# An antibody Fv against CutA

The target was the divalent-cation tolerance protein CutA from Bacillota.

Target sequence: MKYCMIEVAFGIKKEANKAVDELLNKRLVASCQILESNSIWNWKQKREQSKEYIVLMKTQFYLQNKIYNVIKNIHSYECFEFAVFELSSCNEDYLNWIESETNK

Starting Fv, with each chain numbered sequentially (H: marks heavy-chain residues, L: light-chain residues, and target residues have no prefix): VH: QVQLQQSAAELARPGASVKMSCKASGYTFTDYAIHWIKQRPGQGLEWIGYIWPDYGETEYNQKFRDKTTLTADKSSSTAYMQLSSLTSEDSAVYYCARSELLRDPFDYWGQGTLVTVSA VL: QAVVTQESALTTSPGETVTLTCRSSTGAVTDRRFANWVQEKPDHLFTGLIGGTSNRFPGVPARFSGSLIGDKAALTITGAQTEDEAIYFCALLYGKRLVFGGGTKLTVL

This is the structural model for those sequences.
């Protein structure tokens, strides 16, 4: 059984909160953390900066496509950040909890 | 039933400011953004901006960034738009409209507020 | 700055199928532009029809449908009614900002 953290950036707090609520209700994630960020990037030769909302999710690796589809249906960006980080190690009690909260 | 009730028509002189309202009923006010849209006589629509009432987050069309201020009062379920430094180019009907998500905007509209700026 | 372009006017007859289009100056209109369609009837009566390219809002007649056709968003009225005589606006989403097209005046004769 493989476990992961998934990271998604939202430009709108309402969309981040709605995604987290739906994912938890569907038992697709065990937990979420929402962080405020000062995101900085280049766009068409200009330095851009914006407040964003970074959602960190803990879940089972095989659920990532279902999670992506939920987020795609809420997210307003044309191209949005969705990054999957496989957990190389984690304490067993926490992994068991992830499986119990996401395994239907 | 969803309603967006806008404030009465405004008459103003150049250089003044006006503040109009959009009172929401029939739904949970904080679940929806309120957009503001301008229509000059015989013209199309211009998107001004939106506010998310639950957090007060705003986004503006750059053309209107220095012209407009969007606010909301959650306790009265009312969104406001203030127009400053009025000119004849600001004479228009202004609408509010709601969106649950930005991807599905403008499902319900207010009746409009006419602003007339006379020299 | 993106420009959204619509036909200025179209004429149809009751019972006919008519298609209105919505083009972006930035390239093909994808489903991530989330095209929406709004109807304006006389006395500034605005009604939302379609959001998210193809999602009909509750209470909107089934003859209205939204789609992508080629590189454009489209509103199709299947079996036009005389009451469908109106101005139709599309709007496209660019990041957090919306841009309206110029509107299409539909005449039903």
């Amino acid at each position: 059984m493989k476990y992961c953290m998934i990271e998604v950036a939202f430009g709108i707090k309402k969309e981040a909160n709605k995604a987290v609520d739906e994912l938890l209700n569907k038992r697709l994630v065990a937990s979420c953390q929402i962080l405020e960020s000062n995101s900085i990037w280049n766009w068409k030769q200009k330095r851009e900066q914006s407040k964003e909302y970074i959602v960190l999710m803990k879940t089972q690796f095989y659920l990532q496509n279902k999670i992506y589809n939920v987020i795609k249906n809420i997210h307003s960006y044309e191209c949005f950040e969705f990054a999957v980080f496989e957990l190389s190690s984690c304490n067993e009690d926490y992994l068991n909890w992830i499986e119990s909260e996401t395994n239907k | 039933q969803v309603q967006l009730q806008q404030s009465a028509a405004e008459l103003a002189r150049p250089g003044a400011s006006v503040k109009m309202s959009c009172k929401a009923s029939g739904y949970t006010f904080t679940d929806y953004a309120i957009h503001w849209i301008k229509q000059r006589p015989g013209q199309g629509l211009e998107w001004i901006g939106y506010i998310w009432p639950d957090y007060g987050e705003t986004e503006y069309n750059q053309k209107f960034r220095d012209k407009t201020t969007l606010t909301a009062d959650k306790s009265s379920s009312t969104a406001y738009m203030q127009l400053s430094s009025l000119t004849s180019e600001d004479s228009a009907v202004y609408y509010c409209a709601r969106s649950e998500l930005l991807r599905d905007p403008f499902d319900y509209w207010g009746q409009g507020t006419l602003v007339t700026v006379s020299a | 700055q993106a420009v959204v372009t619509q036909e200025s006017a179209l004429t149809t007859s009751p019972g006919e199928t008519v298609t209105l289009t919505c083009r972006s100056s930035t390239g093909a209109v994808t489903d991530r532009r989330f095209a929406n369609w709004v109807q304006e009837k006389p006395d500034h009566l605005f009604t939302g029809l379609i959001g998210g390219t193809s999602n009909r809002f509750p209470g909107v007649p089934a003859r209205f449908s939204g789609s992508l056709i080629g590189d454009k968003a489209a509103l199709t009225i299947t079996g036009a009614q005389t009451e469908d005589e109106a101005i139709y606006f599309c709007a496209l989403l660019y990041g957090k900002r919306l841009v309206f097209g110029g509107g299409t005046k539909l005449t039903v004769l």

Every structure and binding outcome described here was computed rather than measured.

## Contacts at Gly11, Lys18 and Glu78

Step 1 was L:K96S, in CDR-L3. L:Lys96 lay against Gly11 and hydrogen-bonded to its backbone. The variant was predicted to be a much weaker binder than the baseline, which at this point was the starting design. It could not be placed reliably on the target. Serine is probably too short to reach the backbone that lysine's long, amine-tipped chain engaged.

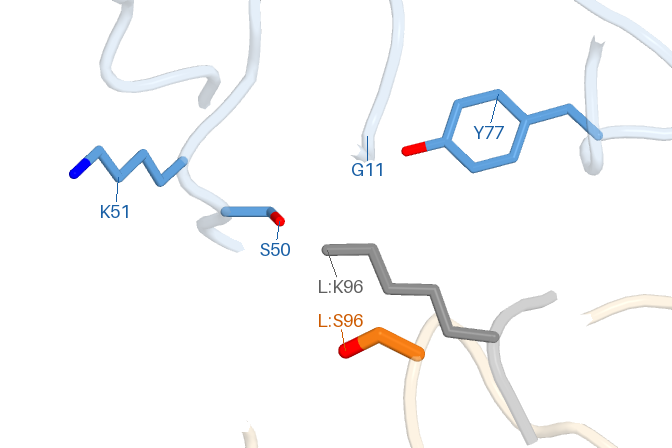
L:K96S near Gly11, Ser50 and Lys51, with the old side chain in gray, the new one in orange and target residues in blue. Each close-up shows one of several predicted models, with close polar atoms joined by dashes; some don't hold up in repeat predictions, and the text doesn't count them.

Step 2 combined H:Y50S + H:L102F + H:R103S + L:K96A. H:Tyr50 grazed Ile12, H:Leu102 rested on Ile12 and Ser76, H:Arg103 hydrogen-bonded to the backbone of Lys72 and Asn73, and L:Lys96 held Gly11. Predicted binding deteriorated sharply, and no dependable complex emerged. Shortening L:Lys96 may have been enough, given step 1, but the four effects could not be separated.

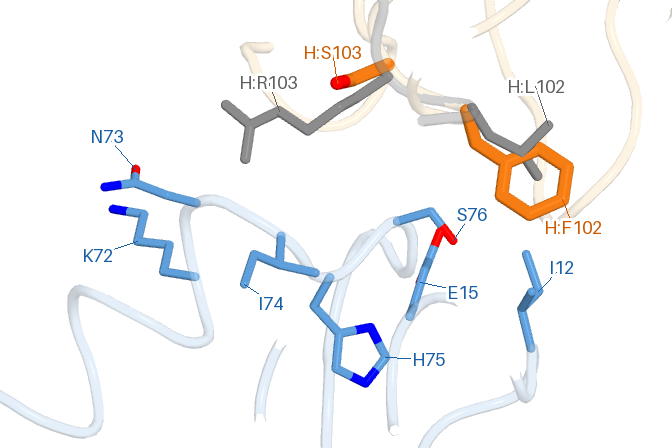
H:R103S and H:L102F laid onto the baseline pose, with Ile12, Glu15 and the Lys72–Ser76 stretch.

Step 3, H:E100P, replaced a CDR-H3 glutamate that formed a salt bridge with Lys18. The prediction: essentially no change in binding. H:Pro100 hydrogen-bonded to Lys18 through its own backbone. Elsewhere, H:Glu57 gained contacts with Lys13 and Lys14, and L:Lys96 with Ile12, while H:Asp31 lost its bridge to Lys14 and H:Trp52 left Ile12. The charge pair with Lys18 appeared replaceable, but the baseline was kept.

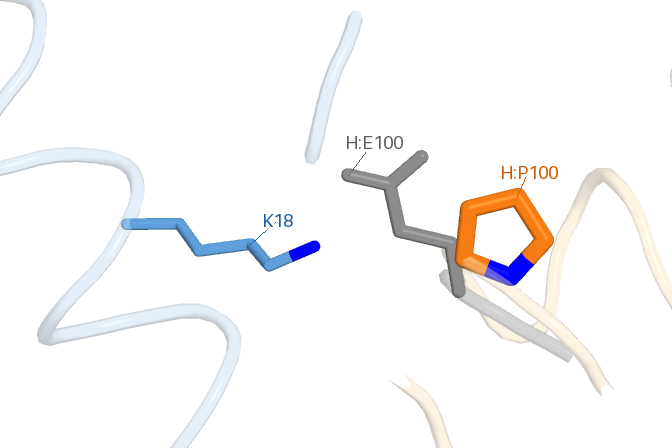
H:E100P beside Lys18.

Step 4, L:R33I, replaced the CDR-L1 arginine that paired with Glu78. This binder was predicted to underperform the baseline, and its position on the target was uncertain. Isoleucine offers a carboxylate neither a countercharge nor a hydrogen bond, which probably accounted for the decline.

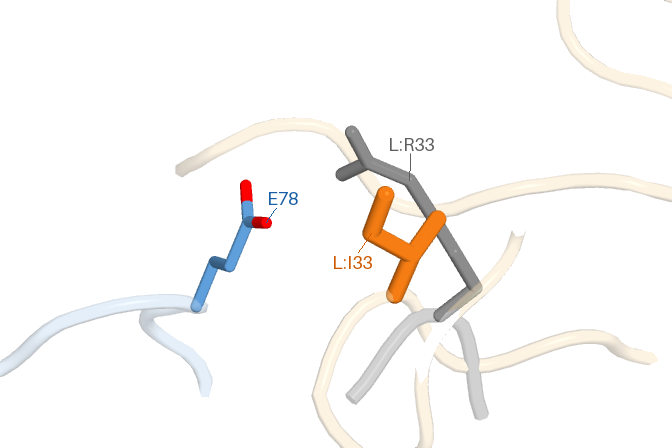
L:R33I beside Glu78.

## Ile12 and the Lys14 helix

Step 5 was H:D31W, in CDR-H1, where the aspartate formed a salt bridge with Lys14. Modelling suggested that recognition of the target was largely unaffected. H:Trp31 only brushed Lys14, which also lost its hydrogen bond to the H:Thr30 backbone and its bridge to H:Asp54. These polar links apparently contributed little, as is common where water competes for charged groups. The change was not retained.

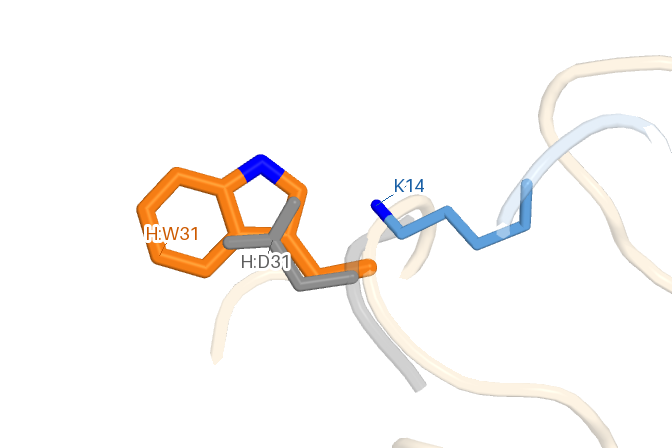
H:D31W beside Lys14.

Step 6 combined H:D31W + H:W52L + L:F34N + L:K96Q. Besides H:Asp31 at Lys14 and L:Lys96 at Gly11, it replaced H:Trp52, which covered Ile12 and Lys14, and L:Phe34, which lay against Ser76. The predicted affinity trailed far behind that of the baseline, with no trustworthy binding mode. Since H:D31W had been neutral alone, the likelier causes were the loss of the aromatic rings, the lysine or both.

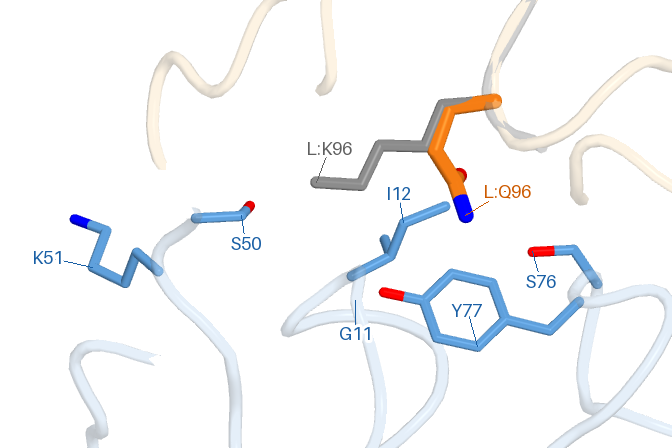
L:K96Q laid onto the baseline pose, near Gly11, Ile12, Ser50 and Lys51.

Step 7 was H:W52D + H:Y55E + H:R103S + L:L93F. H:Trp52 contacted Ile12 and Lys14, while H:Tyr55 leaned on Lys13 and hydrogen-bonded to Asn17. H:Arg103 held the Lys72–Asn73 backbone, and L:Leu93 touched Ser76. The variant was predicted to be a far weaker binder than the baseline and found no well-defined position. Acids might seem suited to a lysine-rich helix, but aspartate cannot cover the nonpolar Ile12 as a ring does. That was only one possible cause among four changes.

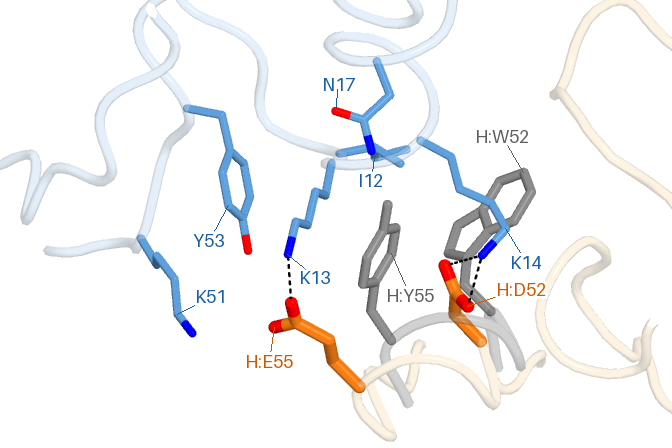
H:Y55E and H:W52D near Ile12, Lys13, Lys14 and Asn17.

Step 8, H:L101W, enlarged a CDR-H3 residue that sat against Lys18 and Ile74. Predicted binding improved, and this variant became the baseline. H:Trp101 spread across Lys14, Glu15 and Lys18, while H:Arg103 took up contact with Ile74. Lys14 lost its salt bridges to H:Asp31 and H:Asp54 and its bond to H:Thr30, but bonded to the backbones of H:Asp31 and H:Glu100. Charged side chains have nonpolar stems, and the broad indole probably buried these better than leucine had.

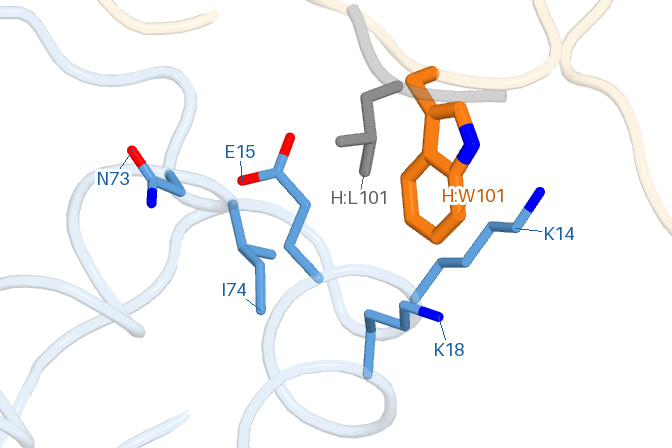
H:L101W with Lys14, Glu15, Lys18 and Ile74.

## The Ser76 loop and the adjoining strands

Step 9, L:G95R, added a side chain in CDR-L3, where glycine had only skimmed Ser76 and Tyr77. The prediction: a better binder, which was adopted as the baseline. L:Arg95 lay against Trp41 and Tyr77 and formed a salt bridge with Glu52. Arginine likely suited this site because its flat, positive guanidinium group can both lie on aromatic rings and pair with an acid.

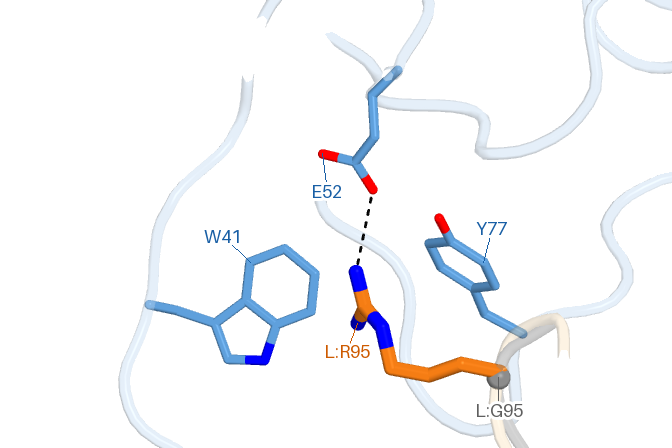
L:G95R with Trp41, Glu52 and Tyr77.

Step 10, L:L93R, placed arginine two positions away, where leucine touched Ser76. This binder was predicted to underperform the baseline and was set aside. L:Arg93 still contacted Ser76 but found no acidic partner. H:Arg103 lost its contact with Ile74 and its bond to the His75 backbone, and L:Lys96 lost its bond to Gly11. The longer, charged side chain seems to have disturbed these other contacts without adding anything itself.

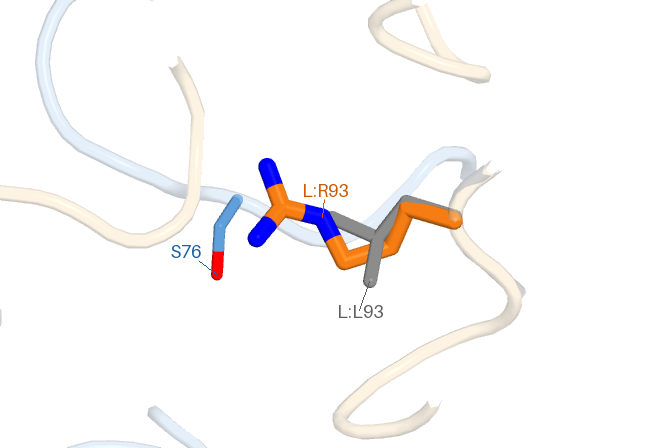
L:L93R beside Ser76.

Step 11 was H:E57W, in CDR-H2. The glutamate rested against Tyr53, and in the starting design it had also hydrogen-bonded to Tyr53 and the Lys13 backbone. Modelling suggested that the change severely hindered recognition of the target, leaving no credible placement. Tryptophan may have been too bulky here, and it could not accept hydrogen bonds as the carboxylate could.

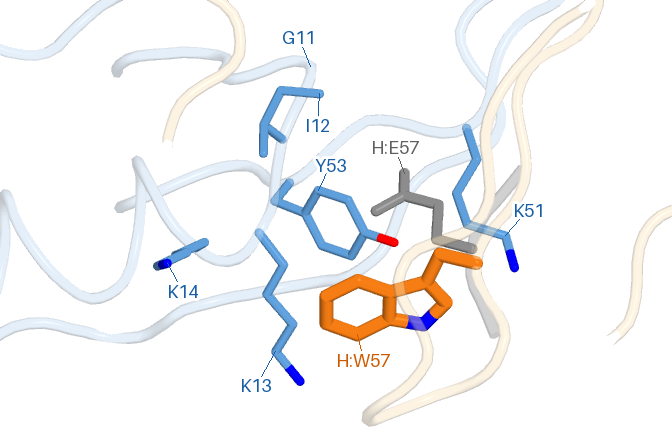
H:E57W near Ile12, Lys13, Lys14 and Tyr53.

Step 12, H:R103W, replaced a CDR-H3 arginine that by now hydrogen-bonded along the backbone from Lys72 to His75 and touched Ile74 and Ser76. The predicted affinity trailed that of the baseline. H:Trp103 settled against Glu15 and Ile74, without the backbone bonds. The end of a helix exposes carbonyl oxygens, which arginine is well equipped to cap, and nonpolar contact was apparently a poor substitute.

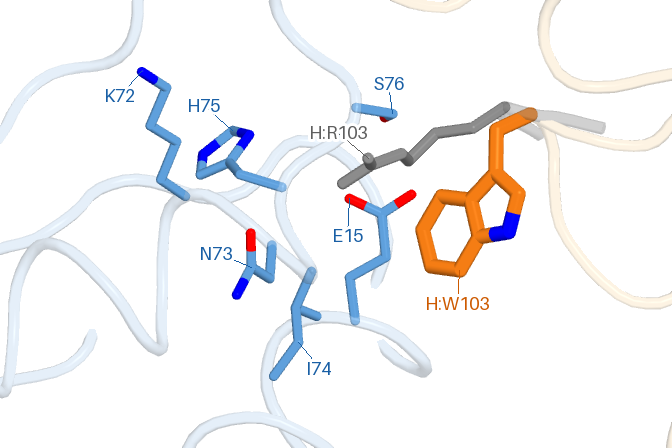
H:R103W with Glu15 and the Lys72–Ser76 stretch.

## The Lys13–Lys18 face and the Tyr77 region

Step 13 combined H:Y55N + H:G56D + H:D107E + L:R95G. H:Tyr55 lay on Lys13 and bonded to the Lys14 backbone, H:Gly56 and H:Asp107 had no consistent target partners, and L:Arg95 engaged Trp41, Glu52 and Tyr77. The variant was predicted to be a much weaker binder than the baseline. H:Asn55 only grazed Lys13 and Tyr53, H:Asp56 and H:Glu107 found no lasting contacts, and H:Arg103 left Ser76. L:Gly95 gave up the contacts gained in step 9, which probably explained part of the drop. The share of the heavy-chain changes remained unknown.

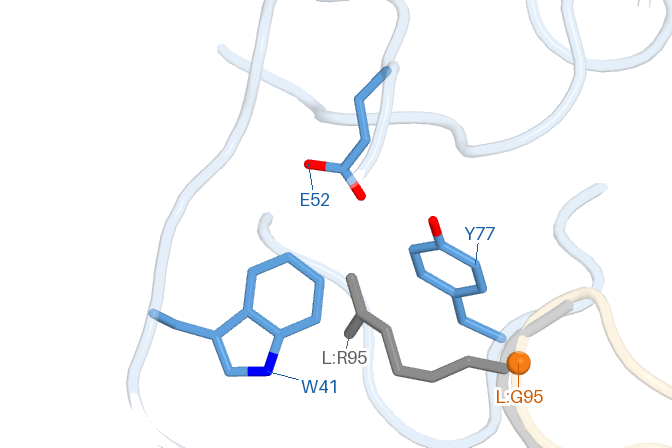
L:R95G with Trp41, Glu52 and Tyr77.

Step 14, H:W101E, put an acid in place of the ring spanning Lys14, Glu15 and Lys18. Predicted binding deteriorated. H:Glu101 formed a salt bridge with Lys18 but did not cover the helix. H:Glu57 shifted from Tyr53 to Ile12, and H:Arg103 lost its bond to His75. With both leucine and glutamate ranking below tryptophan, breadth of contact seemed to matter more here than charge pairing.

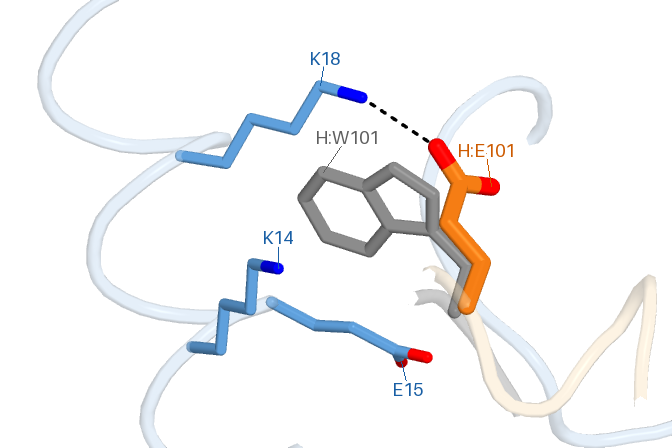
H:W101E with Lys14, Glu15 and Lys18.

Step 15 was H:W52F + H:Y55P + L:D31E + L:R33K. H:Trp52 covered Ile12 and Lys14, and H:Tyr55 contacted Lys13 and the Lys14 backbone. L:Asp31 had no regular partner on the target, and L:Arg33 paired with Glu78. The prediction: a better binder, so all four changes entered the baseline. H:Phe52 kept the contact with Ile12, and L:Lys33 kept the salt bridge while also lying against Glu78. Neither H:Pro55 nor L:Glu31 engaged the target consistently, and H:Glu57 no longer rested on Tyr53. The contacts did not readily explain the gain, and no single change could be credited.

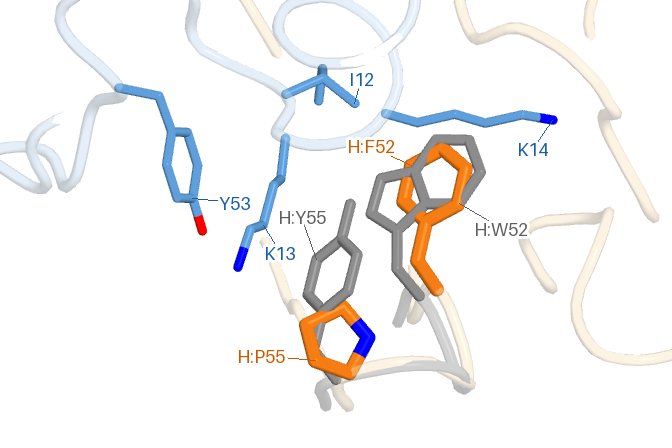
H:W52F and H:Y55P with Ile12, Lys13, Lys14 and Tyr53.

Step 16, H:F52I, exchanged the ring on Ile12 for a branched aliphatic side chain. This binder was predicted to underperform the baseline. H:Ile52 scarcely reached Ile12, although H:Glu57 returned to Tyr53. Hydrophobicity alone appeared insufficient, and the position probably needed the reach and flat face of an aromatic ring.

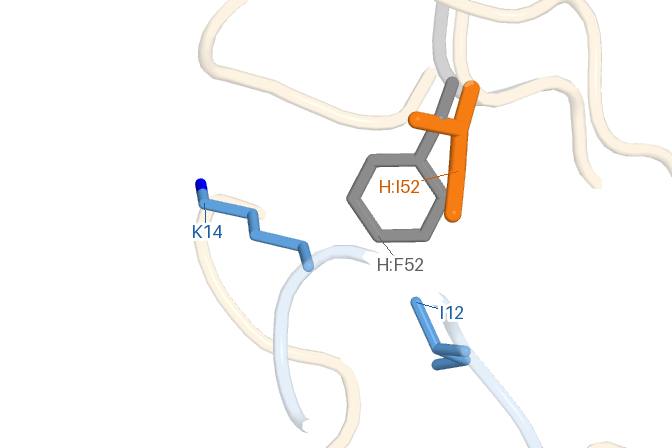
H:F52I with Ile12 and Lys14.

Step 17, L:R95E, reversed the charge of the residue that lay on Trp41 and Tyr77, paired with Glu52 and now also hydrogen-bonded to Tyr77. Modelling suggested that this hindered recognition of the target. L:Glu95 merely rested against Tyr77, and L:Leu93 lost touch with Ser76. Glutamate would be expected to repel Glu52 and, like glycine before it, failed to engage Trp41.

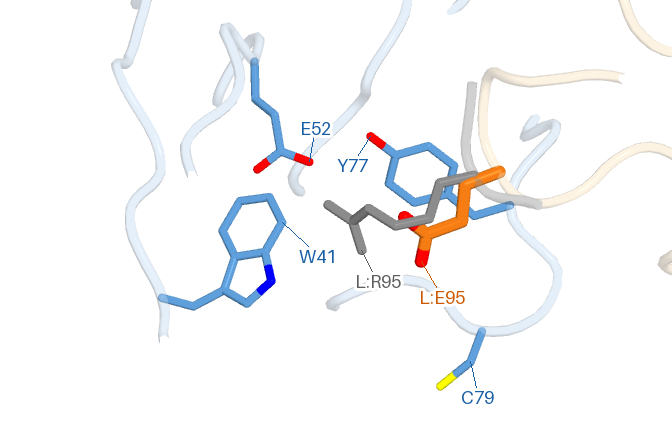
L:R95E with Trp41, Glu52, Tyr77 and Cys79.

Step 18, L:F34M, replaced the CDR-L1 ring that lay against Ser76. The predicted affinity trailed that of the baseline, so phenylalanine stayed. L:Met34 made only glancing contact with His75, and H:Arg103 lost its bonds to the backbone of Lys72 and His75. The rigid ring may have both supported the Ser76 loop and helped position the arginine, which flexible methionine did less well.

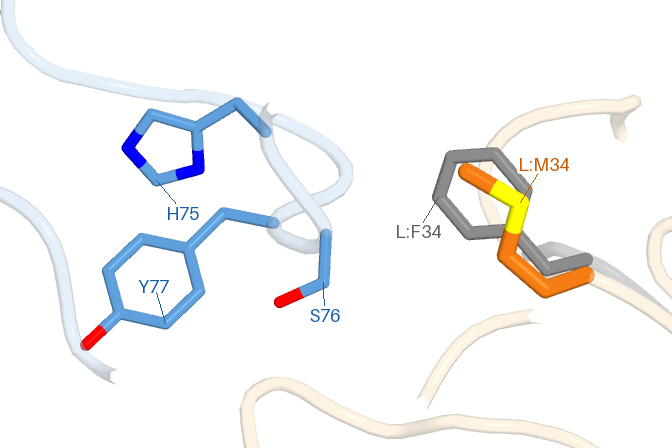
L:F34M with His75, Ser76 and Tyr77.

## The resulting design

The best design was the baseline established in step 15, carrying H:W52F + H:Y55P + H:L101W + L:D31E + L:R33K + L:G95R. It was predicted to bind far better than the starting Fv, although confidence in its modelled interface was only moderate.

Final sequences: VH: QVQLQQSAAELARPGASVKMSCKASGYTFTDYAIHWIKQRPGQGLEWIGYIFPDPGETEYNQKFRDKTTLTADKSSSTAYMQLSSLTSEDSAVYYCARSEWLRDPFDYWGQGTLVTVSA VL: QAVVTQESALTTSPGETVTLTCRSSTGAVTERKFANWVQEKPDHLFTGLIGGTSNRFPGVPARFSGSLIGDKAALTITGAQTEDEAIYFCALLYRKRLVFGGGTKLTVL

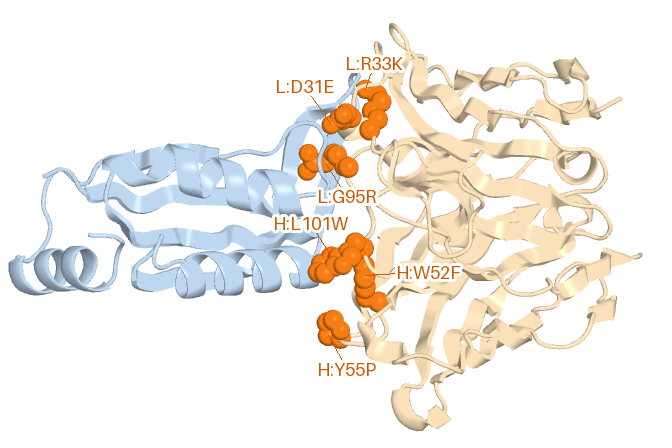
The whole final complex, with the target in pale blue, the binder in pale orange and side chains that differ from the start as orange spheres.

## What CutA wants from a binder

The predictions favored long, positively charged side chains at several sites: H:Arg103 at the Lys72–His75 backbone, L:Lys96 at Gly11, L:Arg95 among Trp41, Glu52 and Tyr77, and lysine or arginine at L:33 opposite Glu78. L:Arg32 also bonded to the backbone of Lys72, His75 and Tyr77, but its importance was never tested.

They favored aromatic rings where there was surface to cover: H:Trp101 across Lys14, Glu15 and Lys18, phenylalanine or tryptophan at H:52 on Ile12, and L:Phe34 against Ser76. H:Tyr50 and H:Leu102 also lined Ile12, though neither was changed alone. H:Glu57, hydrogen-bonded to Tyr53 and the Lys13 backbone in the final model, and L:Leu93, against Ser76, were best left in place.

The predictions argued against shortening L:Lys96, removing the positive charge at L:33 or L:95, giving up the rings at H:52, H:101 or L:34, and placing tryptophan at H:57 or H:103 or arginine at L:93. Salt bridges to Lys14 and Lys18 appeared dispensable: on that helix, the models rewarded covering the lysines more than matching their charge.